# A helical minibinder against a Gemmatimonadota peroxiredoxin

The starting design is a 73-residue helical binder that lays three helices against a peroxiredoxin from Gemmatimonadota. All structures and effects on binding here are a model's predictions, plausible but never measured.

Target: MAPSKALSPGDLAPDFSLVHRPGEDPVRLSHEIRSGPVILFFFPLAFSSVCTEELCALAEAWKGWDEAGVRVLGISVDSPFALARFAQVCDAEFPLLSDFNREACTAFGVRNDNFYGMEGVANRSVFLVDGAGIIRYVWISEDASRLPDLEEVRTALAELKARAVQS

Starting design: MSSEEKLEKFSPDEYLQIFEQDVAFYIKNNFNKKQSYNQMKFKVPIFSEVVGPEIVERMEKMLEKLRKIFEEQ

Folding the sequences together gives this model.
Amino acid sequence: MAPSKALSPGDLAPDFSLVHRPGEDPVRLSHEIRSGPVILFFFPLAFSSVCTEELCALAEAWKGWDEAGVRVLGISVDSPFALARFAQVCDAEFPLLSDFNREACTAFGVRNDNFYGMEGVANRSVFLVDGAGIIRYVWISEDASRLPDLEEVRTALAELKARAVQS
Amino acid sequence: MSSEEKLEKFSPDEYLQIFEQDVAFYIKNNFNKKQSYNQMKFKVPIFSEVVGPEIVERMEKMLEKLRKIFEEQ
């Protein structure tokens, strides 16, 4: 049963299987976490000015996170065709996955059915999922125009990586 | 660069093609009809920031076709 509110740190991340490109095998969260932590970045709609600002900021920040061994997956309810073109706007090299059936946004509790009168979009949010599938960081926008603090995300990632090295 | 400048990477005709591809995708896939139409309706003002009124008019015509197809199903 899908939760009525967003998931929290300590929760098990629900698995999903989402399309990256038409004709490719879907991307499955349970597979992606085997290679290390994964950042999930939900956003409402491709090509809006706010989502474009976010994508470009994340594309730049990702370069340092990629070197640290972190997977980034962007997720919205846009079609896989729209998302393929949206990734090109900022030359994003990480996947943008189509949640067109609202599977992931519903399971993570970030589905919004009243976004400026629009039904079934993801609230802007960030989840950090560790290799065991446990959510370690959550940020969810309270204001549709507010962007995530990517330095806060970097800090959460650094703390997770530091614990893994010391163990 | 501003998000507006980044969005100018595509021409108005390319944004129309993106919109057309979405309409075709929603028609082909068995989505919730009301939700799909509502989502596409809200894409028109998003694209109007980077396309001219002739392209907006063409997008609106495609949206009307989508509405009619969904009502007939």

Binder helices 1 and 2 gather around the target's Phe47, with helix 2 continuing past Phe81 to Phe100. Helix 3 runs along the target's Leu45, Asp78, Arg102 and Met118. Each design alters the best so far, called the parent. Substitutions are always in the binder, and the contact partners named are the target's.

## Helix 3 and nearby aromatic residues

The first design makes Q39M, replacing a glutamine that touches Leu45 and hydrogen-bonds to Arg102. It is predicted to bind better and becomes the parent. Met39 gives up that bond, keeps Leu45 and reaches Val77 and Asp78, so a long, flexible side chain probably suits this partly nonpolar patch. The binder's Lys34 also gains a salt bridge to Glu119.

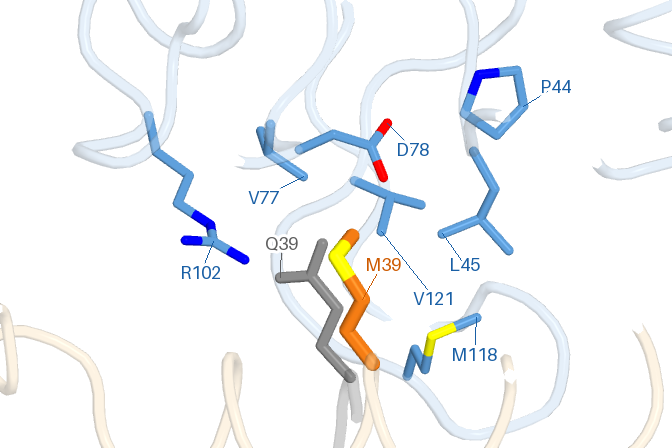
Q39M near the target's Leu45, Val77, Asp78 and Arg102, with the old side chain gray, the new one orange and target residues blue. The close-ups each come from a single predicted structure, whose polar contacts are dashed; a bond that most other predictions lack is treated as absent in the text.

Next come F10I, K34Y and F47L. The binder's Phe10 rests on Arg85, Gln88 and Val89, its Lys34 pairs with Glu119, and its Phe47 meets the target's Phe47. Predicted binding is far worse. Ile10 loses Gln88, Tyr34 only grazes Glu119, and Leu47 keeps its partner. Reduced aromatic surface and the missing charge pair could both contribute.

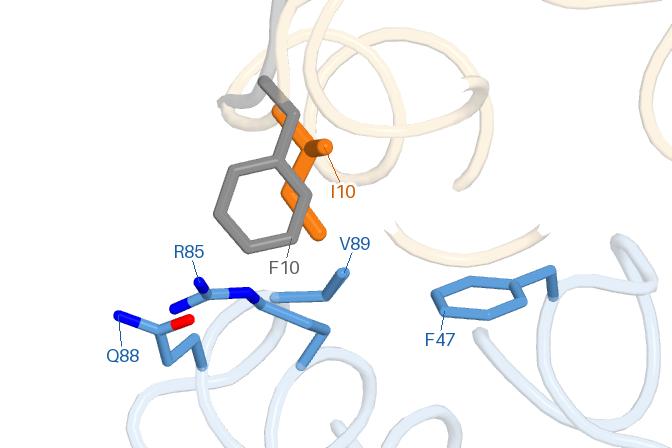
F10I beside the target's Phe47, Arg85, Gln88 and Val89.

Y26H, N38Q and F42M replace a tyrosine bonded to the Ser79 backbone, an asparagine brushing Met118, and a phenylalanine lying against Leu45, Tyr116 and Met118. This design is predicted to bind better, and all three carry forward. His26 meets Phe100, Met42 retains only Met118, and Gln38 touches Met118 while hydrogen-bonding to the backbone of Gly117 and Glu119. Glutamine's extra reach may help, though no substitution can be credited alone.

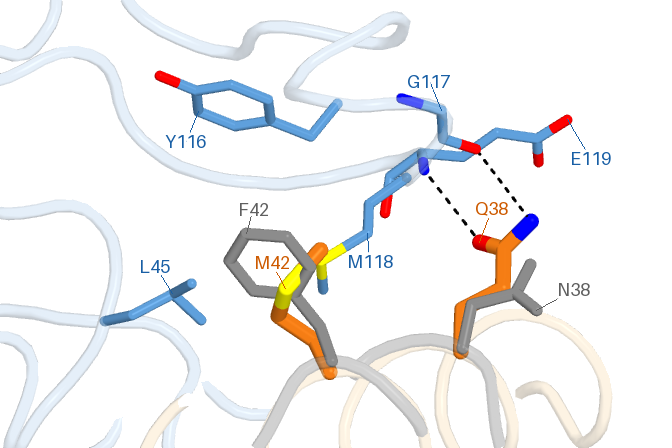
F42M and N38Q with the target's Leu45 and its loop from Tyr116 to Glu119.

## The first helix and the periphery

S3V, K34L and F47Q arrive together. The binder's Ser3 touches Thr52 and hydrogen-bonds to the backbone of Ser49 and Glu53, while its Lys34 and Phe47 still meet Glu119 and the target's Phe47. The design is predicted to bind worse. Val3 stays in contact without those bonds, Leu34 has no lasting partner, and Gln47 hardly reaches the target's ring. Losing the aromatic pairing is one plausible cause.

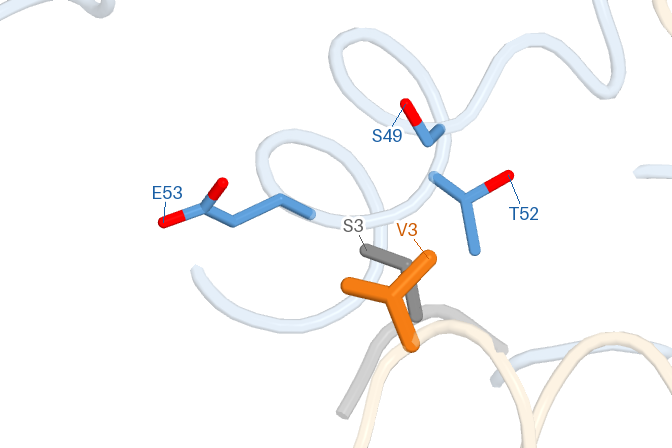
S3V beside the target's Ser49, Thr52 and Glu53.

F19L changes a helix 2 residue with no consistent target contact. Predicted binding is worse. Leu19 also stays clear, so direct contacts offer no explanation. Contacts rearrange elsewhere, with the binder's His26 leaving Phe100, which suggests the phenylalanine may support the binder's own shape.

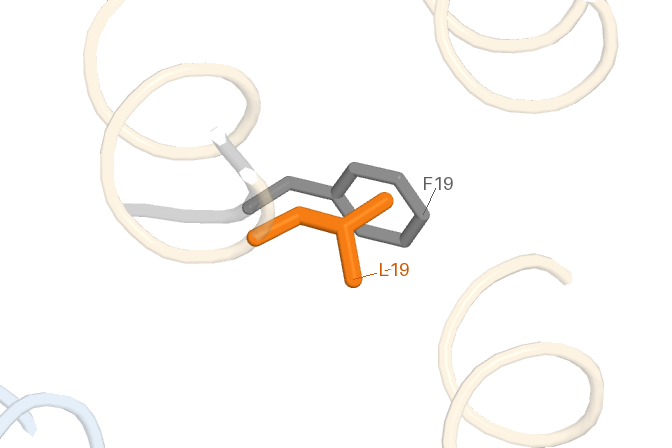
F19L, with no target residue close enough to draw.

S3P removes the serine bonded to Ser49 and Glu53. The prediction is essentially unchanged, and the parent stays. Pro3 nestles against Ser49, Thr52 and Glu53 without hydrogen bonds, so these seem dispensable. Proline is often tolerated at the start of a helix.

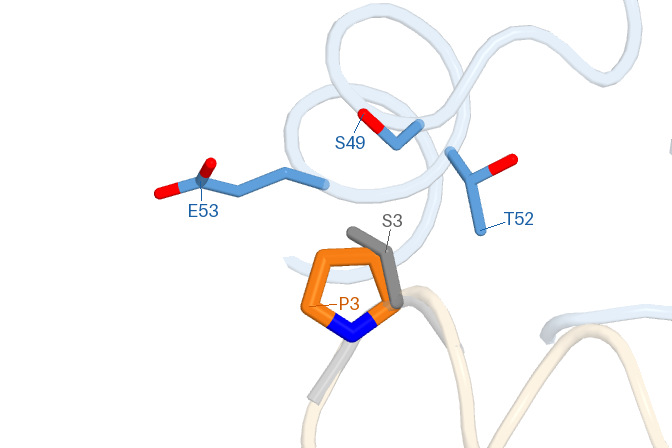
S3P with the target's Ser49, Thr52 and Glu53.

The following design combines S3P at that site with Q21E and F31N, whose original residues touch Phe81 and Asn101, respectively. It is predicted to bind about as well as the parent. Pro3 sits as before, Glu21 trades Phe81 for a salt bridge with Arg85, and Asn31 hydrogen-bonds to Asn101. The new polar interactions may merely replace the packing they displace.

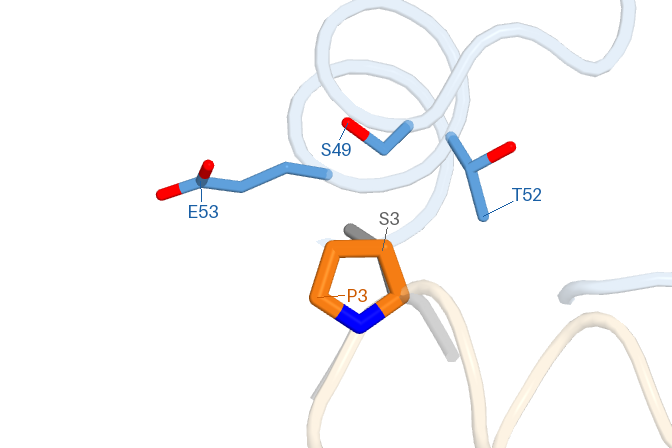
S3P, from the combined design, near the target's Ser49, Thr52 and Glu53.

E72A alters a helix 4 glutamate with no regular target partner. Predicted binding holds level. Ala72 has none either, as expected for a position outside the interface.

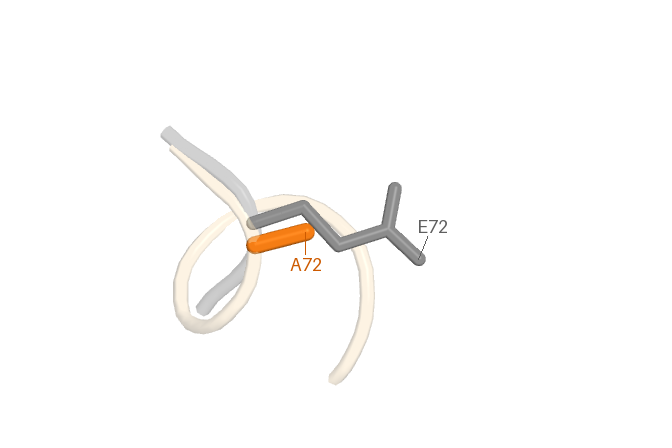
E72A, with no target residue near enough to show.

## Helix 2 and the residues that follow it

F25Y adds a hydroxyl to a ring lying against Ser79, Pro80, Phe81 and Phe100. The design is predicted to bind much like the parent. Tyr25 keeps the same neighbors, suggesting that the ring does the work.

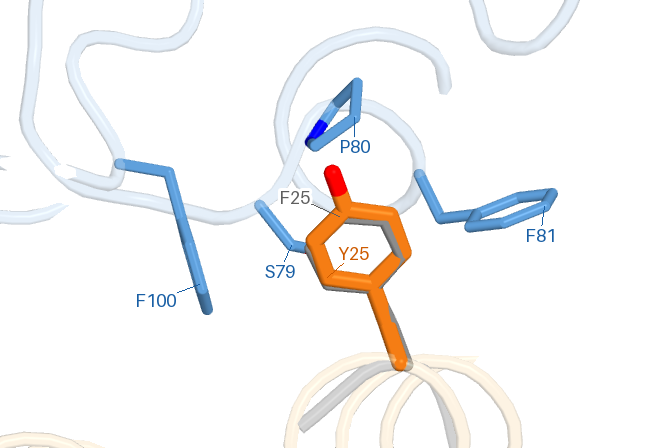
F25Y among the target's Ser79, Pro80, Phe81 and Phe100.

F25Y is then joined by S36R and M39R. The binder's Ser36 skims Phe100, and its Met39 contacts Leu45, Val77 and Met118. There is little predicted change. Tyr25 holds its place and Arg36 finds no stable partner. Arg39 forms a salt bridge with Glu119 but approaches the like charges of Arg102 and Arg111. Attraction may offset repulsion, so position 39 apparently need not be nonpolar.

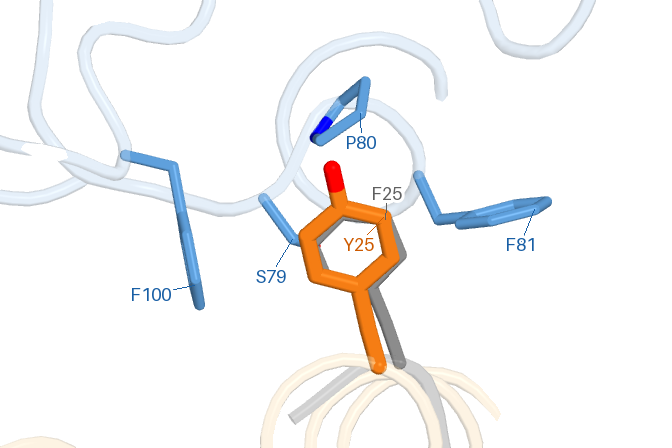
F25Y, from the combined design, with the target's Ser79, Pro80, Phe81 and Phe100.

F31N alone replaces the loop phenylalanine touching Asn101. Predicted binding stays about the same. Asn31 hydrogen-bonds to Asn101, apparently a fair exchange for the ring's contact.

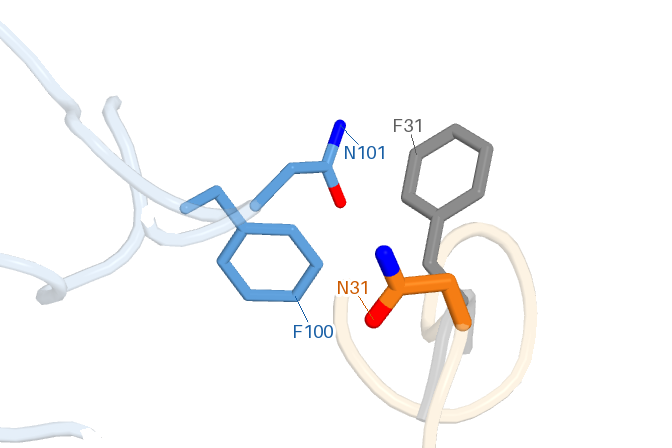
F31N beside the target's Phe100 and Asn101.

S3P, F25Y and F31N together alter the contacts at Ser49, Phe81 and Asn101. This design is predicted to match the parent, which remains in place. Each new residue behaves as it does alone. The binder's Gln38 loses its backbone hydrogen bonds, so they may not be essential.

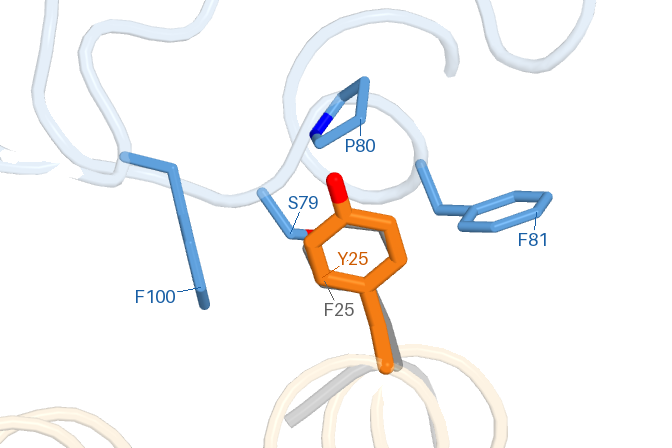
F25Y, from the design with S3P and F31N, against the target's Ser79, Pro80, Phe81 and Phe100.

## Polar contacts of helix 3 and packing across the face

I18Q, Q35F and Q38M replace an isoleucine against the target's Phe47 and Arg85, a glutamine bonded to Arg102, and the glutamine bonded to Gly117 and Glu119. The design is predicted to bind far worse. Gln18 loses Phe47, Phe35 and Met38 make no hydrogen bonds, and the binder shifts position. Polarity near the target's Phe47 and added bulk near its Met118 are both possible causes.

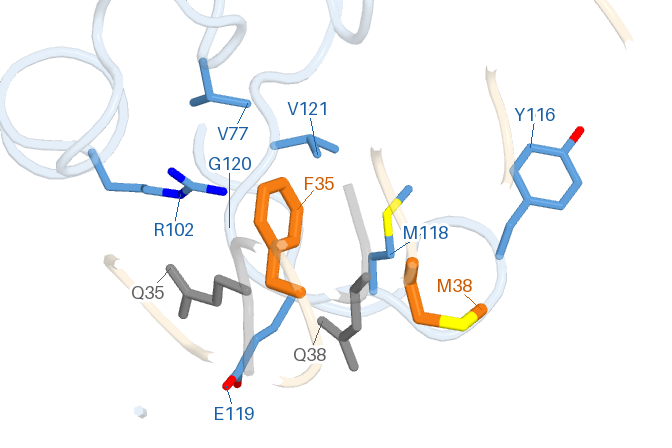
Q35F and Q38M near the target's Arg102, Met118, Glu119 and Val121.

K43L removes a lysine that forms a salt bridge with Asp78 and hydrogen-bonds to the Ala46 backbone. On its own, it is predicted to bind worse. Leu43 scarcely reaches Ala46 and can make neither interaction, which points to a preference for a long, positive side chain.

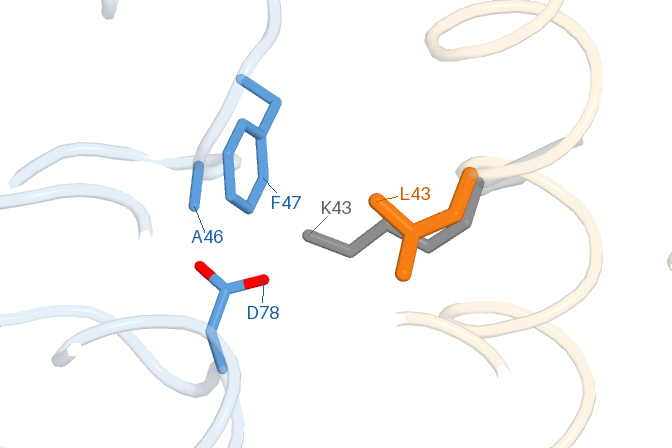
K43L with the target's Ala46, Phe47 and Asp78.

K6R, K34Q and K43I change lysines that meet Cys56, Glu119 and Asp78, respectively. Binding is predicted to be much worse. Arg6 keeps Cys56, but Gln34 and Ile43 have no persistent contact. Losing the Asp78 pairing probably hurts again, perhaps compounded by losing Glu119.

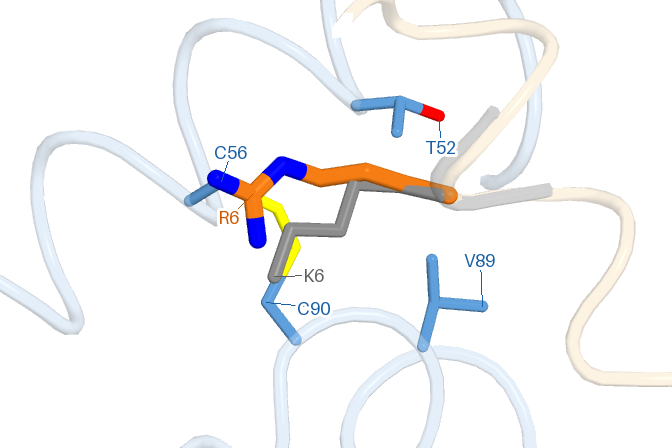
K6R near the target's Thr52, Cys56, Val89 and Cys90.

F10Q, F25L and Q35N replace the ring against Arg85, Gln88 and Val89, the ring against Ser79, Pro80, Phe81 and Phe100, and the glutamine bonded to Arg102. The predicted result is far worse binding. Gln10 keeps only Val89, Leu25 loses Pro80 and Phe81, and Asn35 turns toward Met118 and Glu119. Thinner packing at both aromatic sites is a likely contributor.

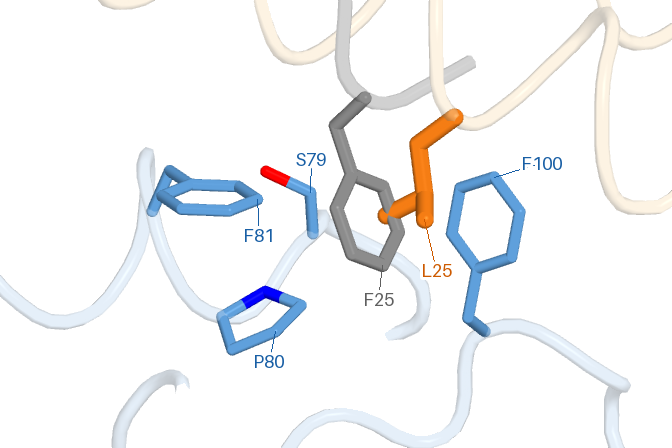
F25L among the target's Ser79, Pro80, Phe81 and Phe100.

## The whole interface

The best design carries Y26H, N38Q, Q39M and F42M. It is predicted to bind far better than the start, with a confidently modelled interface.

Final design: MSSEEKLEKFSPDEYLQIFEQDVAFHIKNNFNKKQSYQMMKMKVPIFSEVVGPEIVERMEKMLEKLRKIFEEQ

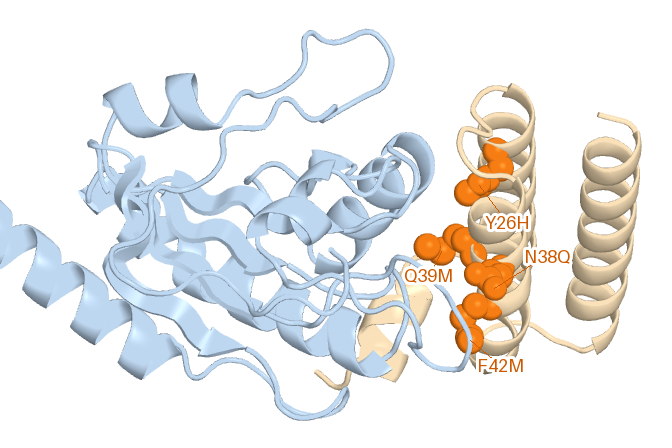
The final complex, with the target pale blue, the binder pale orange and side chains that differ from the start as orange spheres.

The predictions favor nonpolar cover for the target's Phe47, supplied by the binder's Leu7, Tyr15, Ile18, Ile46 and Phe47. They also favor binder Phe10 against Arg85 and Val89, and either phenylalanine or tyrosine at position 25 against Pro80 and Phe81. The case for keeping positions 10, 18 and 47, and a ring at 25, rests on combined substitutions.

On helix 3, the clearest predicted preferences are methionine over glutamine at 39 and a lysine at 43 to pair with the target's Asp78. Binder Lys34, Gln35, Gln38 and Met42 suit the region around the target's Arg102, Met118 and Glu119, though their individual roles are less certain. Binder positions 3, 31 and 72 accept the single substitutions tried. The predictions argue against nonpolar residues at 43, removing several interface rings together, and shrinking the binder's Phe19, even though it has no lasting contact with the target.